User: The target is a PLD-like domain-containing protein: MAFSDDNGGFAFSCDDAKISIVASTWNTRLSQLARMGPMFVMTRLLPNLEYIGRIVGKRPREIYILASTEAEADARQLKAQFPEIRIALHHNVNAKVVLVAPNIIWLGSSDFGESKKIESAVGLHSDIVFNKTVNALFNPIWSQAREI

The starting minibinder is: SLEEKIKEYEEAADKIMSKIFNDEPLDKEDLKEAWRLLVEIYPEASEELKISLRGTARGVYEFLREVSGLEPLPDEKVEEIVDEKLDAGEEPL

Reply: All structures and effects discussed here are computed predictions, with no binding measurements behind them.

User: Binder Gly59, in helix 3, only grazes target Arg35. Tell me if G59E compromises predicted binding.

Reply: Yes, predicted binding is compromised, and no reliable pose emerges. Glutamate might seem a natural partner for arginine, but this spot may lack room for it.

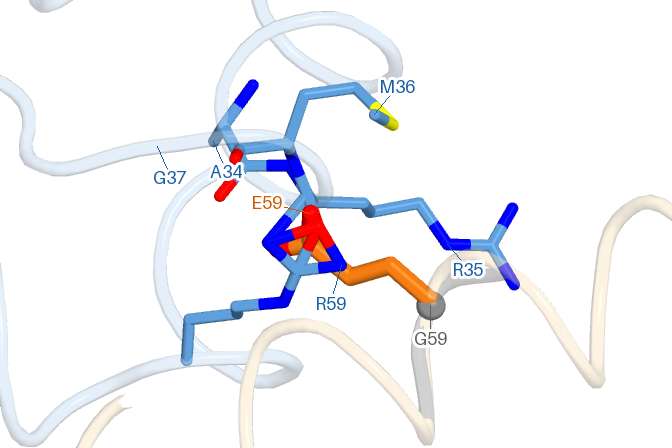
G59E overlaid on the parent's pose near target Arg35, with the old side chain gray, the new one orange and target residues blue. Dashes in these pictures mark polar contacts in a single prediction; a bond that most other predictions lack is treated as absent in the text.

User: In helix 1, Asp14 hydrogen-bonds to target Asn103 and His125, while Ile16 rests against target Met36. Is the D14Q/I16L variant predicted to bind more strongly?

Reply: No, it is predicted to bind far more weakly, with its placement uncertain. Either lengthening and neutralizing the aspartate or shifting the isoleucine's branch could spoil the fit.

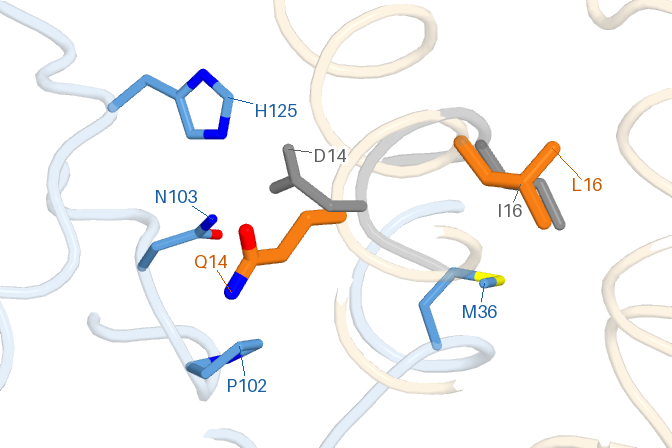
D14Q and I16L beside target Met36, Asn103 and His125.

User: Ile20, also in helix 1, nestles against target Arg29, Gln32 and Leu33. Is the I20Y variant predicted to be the better binder?

Reply: No, it is predicted to be much worse and has no dependable pose. Tyrosine's ring is probably too bulky against this target helix.

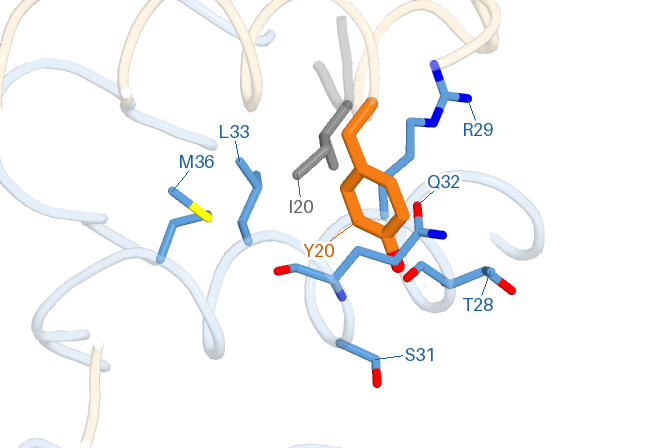
I20Y overlaid on the parent's pose near target Arg29, Gln32 and Leu33.

User: Phe21 in helix 1 contacts target Lys18, Ile104, Trp106, Gly123, Leu124 and His125. Glu62 in helix 3 forms salt bridges with target Arg35 and Lys58. Does F21V with E62Q help or hurt?

Reply: The pair hurts in the prediction, leaving the docking unclear. Valine covers less surface and glutamine lacks the charge, so either could be responsible.

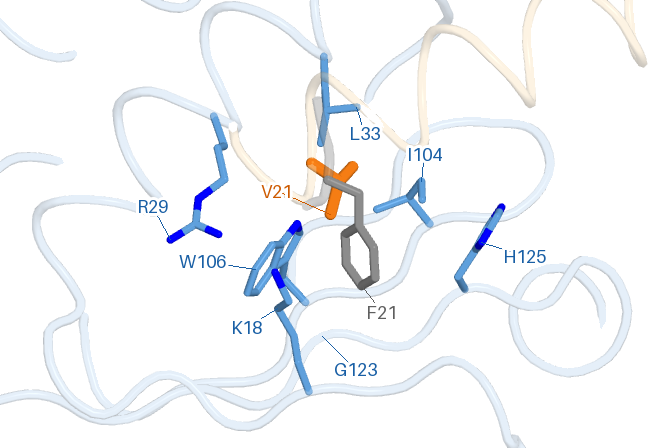
F21V overlaid on the parent's pose near target Lys18, Ile104 and Trp106.

User: Thr56 in helix 3 brushes target Arg35, Met36 and Arg59, and Gly59 skims that same Arg35. Does T56Y with G59D undermine what the parent does well?

Reply: Yes, it severely undermines predicted binding, and no trustworthy pose remains. Two larger side chains may crowd this face of the helix.

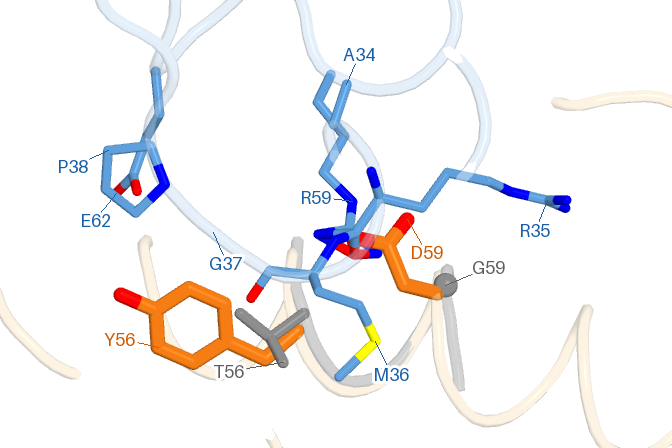
T56Y and G59D overlaid on the parent's pose near target Arg35, Met36 and Arg59.

User: Tell me if G59D alone, at that glancing contact with target Arg35, compromises predicted binding.

Reply: Yes, predicted binding suffers, though less than with T56Y included, and the pose is again uncertain. Both acids fare poorly here, which could reflect either size or charge.

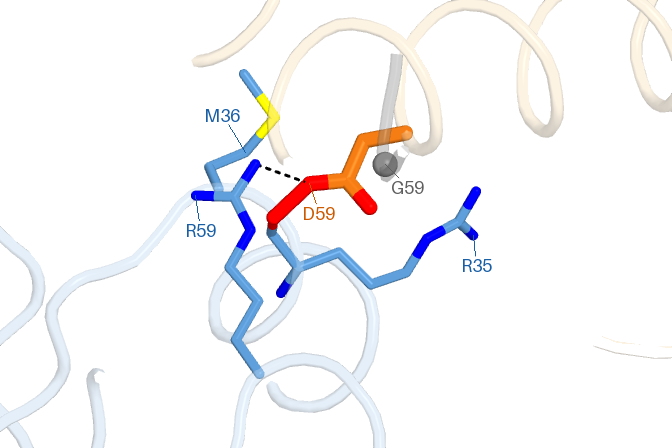
G59D beside target Arg35, Met36 and Arg59.

User: Met17 in helix 1 lies against target Leu33, Met36 and Pro102. Is the M17D variant predicted to bind more strongly?

Reply: No, its predicted binding is far weaker, with no settled placement. A short, charged side chain probably cannot replace methionine on this greasy patch.

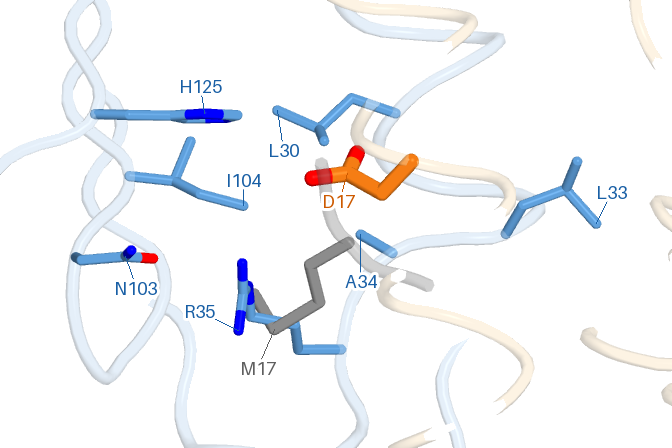
M17D near target Leu33, Asn103 and Ile104.

User: Ile16 touches target Met36, and Phe21 covers the target strands around Ile104 and Trp106. Is the I16W/F21D variant predicted to be the better binder?

Reply: No, it is predicted to be far worse and cannot be placed reliably. Trading an aromatic ring for a charge is a plausible cause, although tryptophan's bulk may contribute.

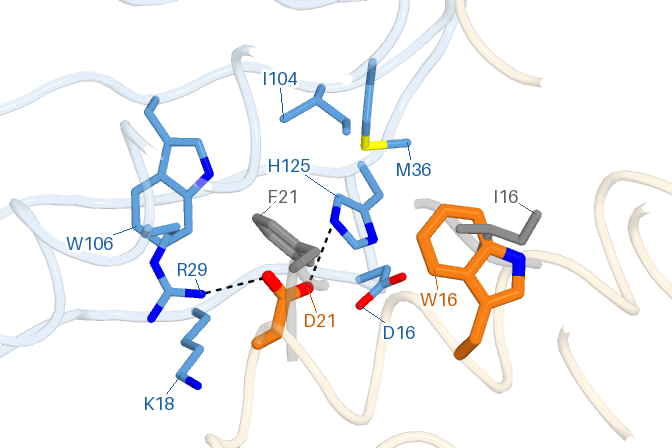
I16W and F21D with target Lys18, Met36, Ile104 and Trp106.

User: Ala13 in helix 1 scarcely reaches target Met36. Does A13K help or hurt?

Reply: It helps predicted binding, and this variant becomes the parent. Lys13 lies along target Met36 and hydrogen-bonds to its backbone, suggesting that both the hydrocarbon stem and the amino tip are useful. Binder Ser52 also gains a backbone hydrogen bond with target Arg59.

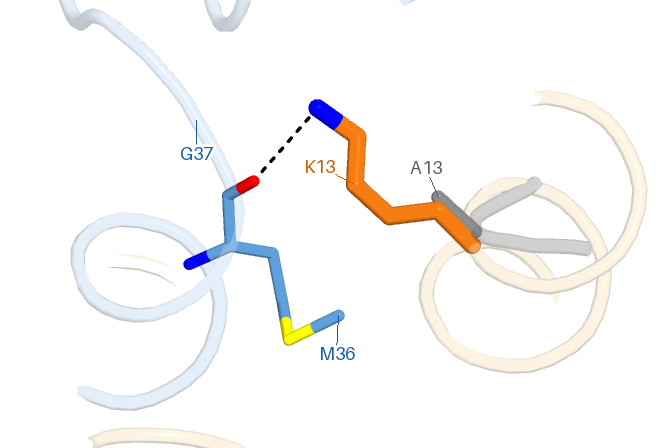
A13K beside target Met36 and Gly37.

User: Asp14 still hydrogen-bonds to target Asn103 and His125. Does D14H undermine what this parent does well?

Reply: Yes, it weakens modelled binding. His14 keeps the bond to target Asn103 but loses the one to His125, perhaps because a ring cannot bridge them as the compact carboxylate does.

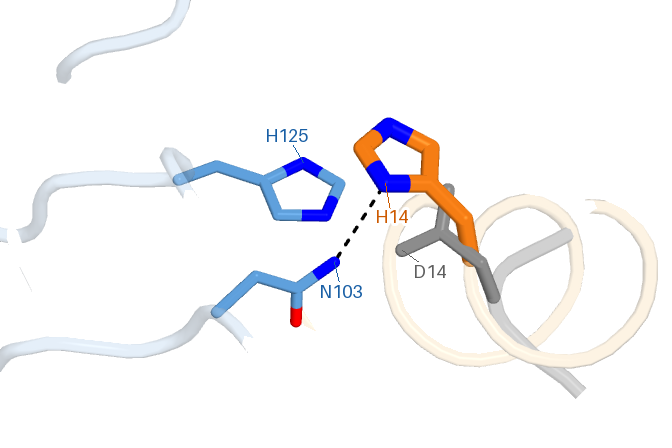
D14H with target Asn103 and His125.

User: Ser18 in helix 1 lightly touches target Asp16 and His125, and Asp23 in the following loop forms a salt bridge with target Arg29. Tell me if S18E with D23G compromises predicted binding.

Reply: Yes, predicted binding is compromised. Glu18 leans on target His125 but brings its negative charge near target Asp16, while Gly23 gives up the salt bridge. Repulsion is a likely contributor, though neither substitution is isolated.

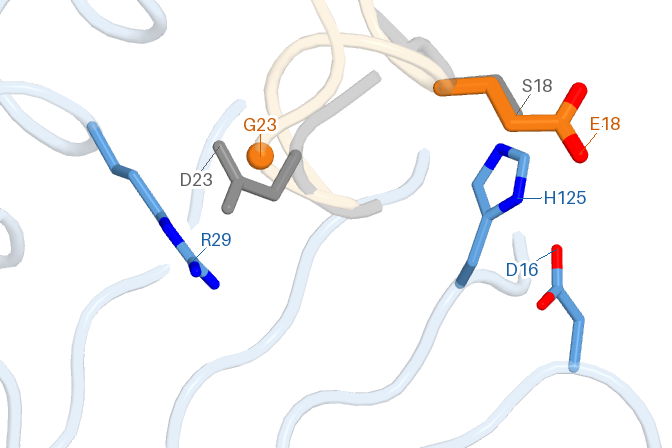
S18E and D23G near target Asp16, Arg29 and His125.

User: Asp23 pairs with target Arg29, while Gly55 in helix 3 grazes target Arg35 and Arg59. Is the D23G/G55A variant predicted to bind more strongly?

Reply: Yes, predicted binding is stronger, and both substitutions enter the parent. Ala55 sits against target Arg59, and its methyl group may also steady the helix, offsetting the lost salt bridge. Binder Ser52 trades its backbone bond with target Arg59 for a hydrogen bond to target Glu62, binder Phe21 gains a backbone bond with target Arg29, and binder Glu62 settles against target Arg35. The credit belongs to the pair.

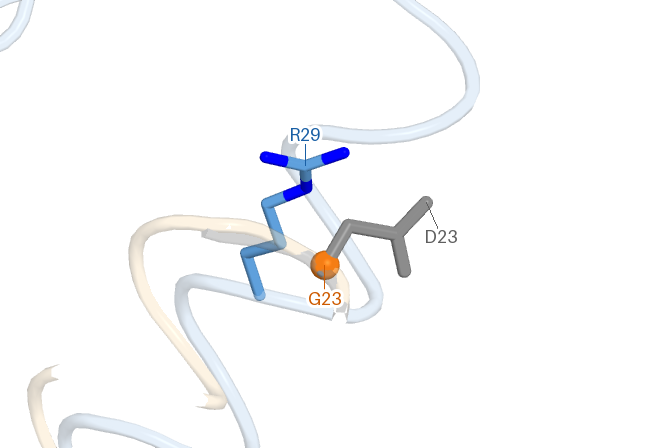
D23G beside target Arg29.

User: Asp14 bridges target Asn103 and His125, and Ala55 now meets target Arg59. Is the D14E/A55G variant predicted to be the better binder?

Reply: No, it is predicted to be much worse. Glu14 keeps both hydrogen bonds, but Gly55 hardly reaches target Arg59, and binder Glu62 loses its packing against target Arg35. Looser packing or a strained glutamate may matter, though the contacts do not fully explain so large a drop.

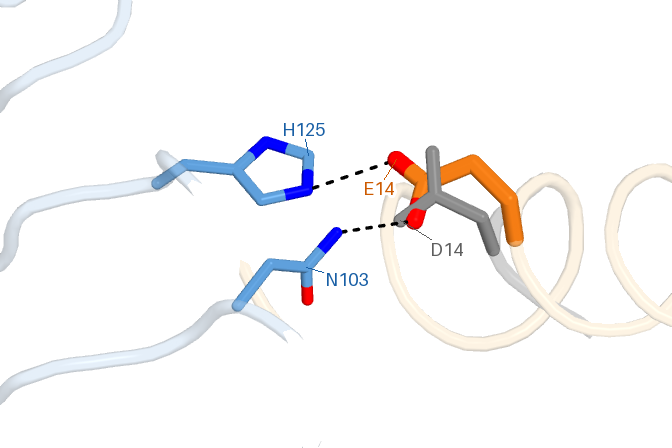
D14E with target Asn103 and His125.

User: Ser18 brushes target Asp16 and His125, and Thr56 now hydrogen-bonds to target Arg59. Does S18E with T56I help or hurt?

Reply: It hurts predicted binding badly. Glu18 again approaches target Asp16, and Ile56 exchanges the hydrogen bond for contact with target Met36. Helix 1 gains some packing, but helix 3 loses contacts with target Arg35, Arg61 and Glu62. Charge repulsion and a disturbed helix 3 could both contribute.

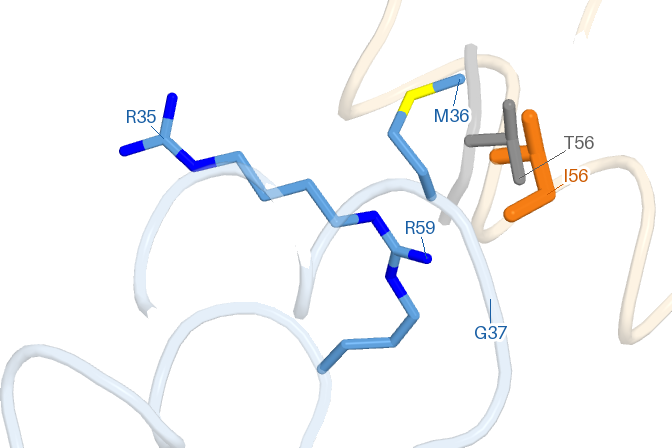
T56I near target Arg35, Met36 and Arg59.

User: Ile51 in helix 3 rests on target Arg61, and Thr56 bonds to target Arg59. Does I51V with T56Y undermine what the parent does well?

Reply: Yes, predicted binding falls sharply, with no credible pose. Both variants containing Tyr56 fare very poorly, suggesting the ring is too large, although valine's shorter reach may also count.

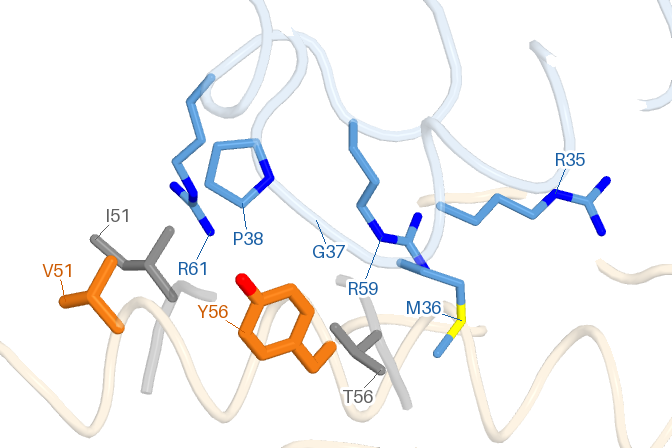
I51V and T56Y near target Met36, Arg59 and Arg61.

User: Gly23 skims target Lys18 and Arg29, and binder Arg58 in helix 3 has no consistent target contact. Tell me if G23D with R58A compromises predicted binding.

Reply: It doesn't; predicted binding becomes much stronger, and both substitutions are kept. Asp23 restores the salt bridge with target Arg29, while Ala58 only grazes target Arg35. Binder Thr56 and Asp75 gain packing against target Met36 and Lys58, respectively, and Ser52 regains its backbone bond with target Arg59. The recently added contacts of binder Phe21 and Glu62 disappear. Removing a positive charge near this arginine-rich surface may complement the restored bridge, but their shares cannot be separated.

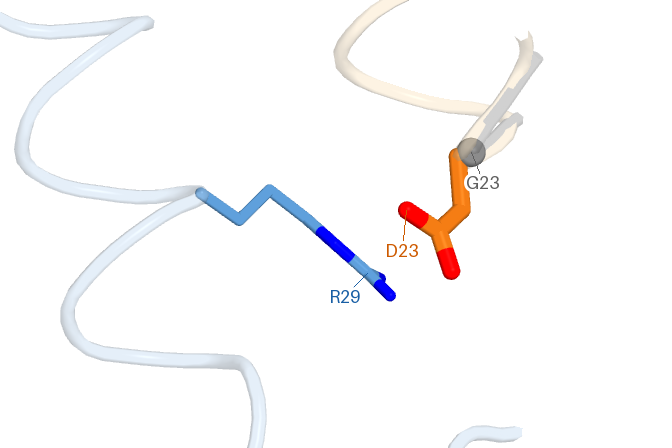
G23D beside target Arg29.

User: Which design comes out best overall?

Reply: That last variant, which carries A13K, G55A and R58A relative to the start and is predicted to bind far better, in a well-defined pose: SLEEKIKEYEEAKDKIMSKIFNDEPLDKEDLKEAWRLLVEIYPEASEELKISLRATAAGVYEFLREVSGLEPLPDEKVEEIVDEKLDAGEEPL

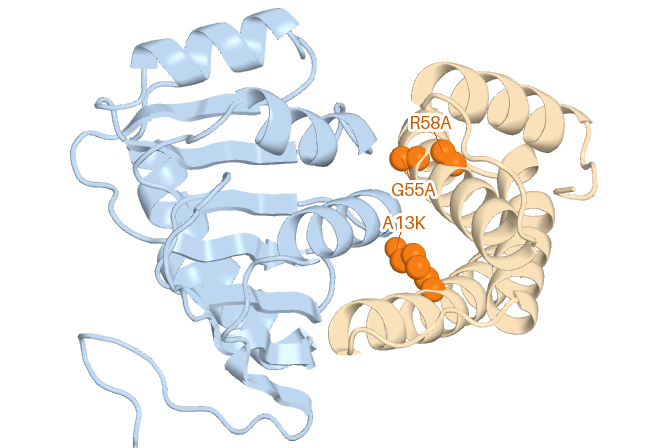
The final complex, with the target pale blue, the binder pale orange and side chains that differ from the start as orange spheres.

User: What does this target want from a binder?

Reply: The predictions favor a hydrophobic face on helix 1, with Ile16, Met17 and Ile20 around target Leu33 and Met36, and aromatic Phe21 over target Ile104 and Trp106. Around that face, they favor a long Lys13 reaching target Met36, a compact Asp14 bridging target Asn103 and His125, and Asp23 paired with target Arg29.

On helix 3, they favor small residues, Ser52, Ala55 and Thr56, against target Arg59, flanked by hydrophobic Ile51 on target Arg61 and Phe63 on target Gln32, Arg35 and Met36. Acidic binder Glu62 and helix 4's Asp75 meet target Arg35 and Lys58, with neutral binder Ala58 nearby.

They disfavor acids at binder positions 17 and 59, histidine at 14, and tyrosine at 20 or 56. Judging only from paired substitutions, they also disfavor glutamate at 18 and losing the ring at 21.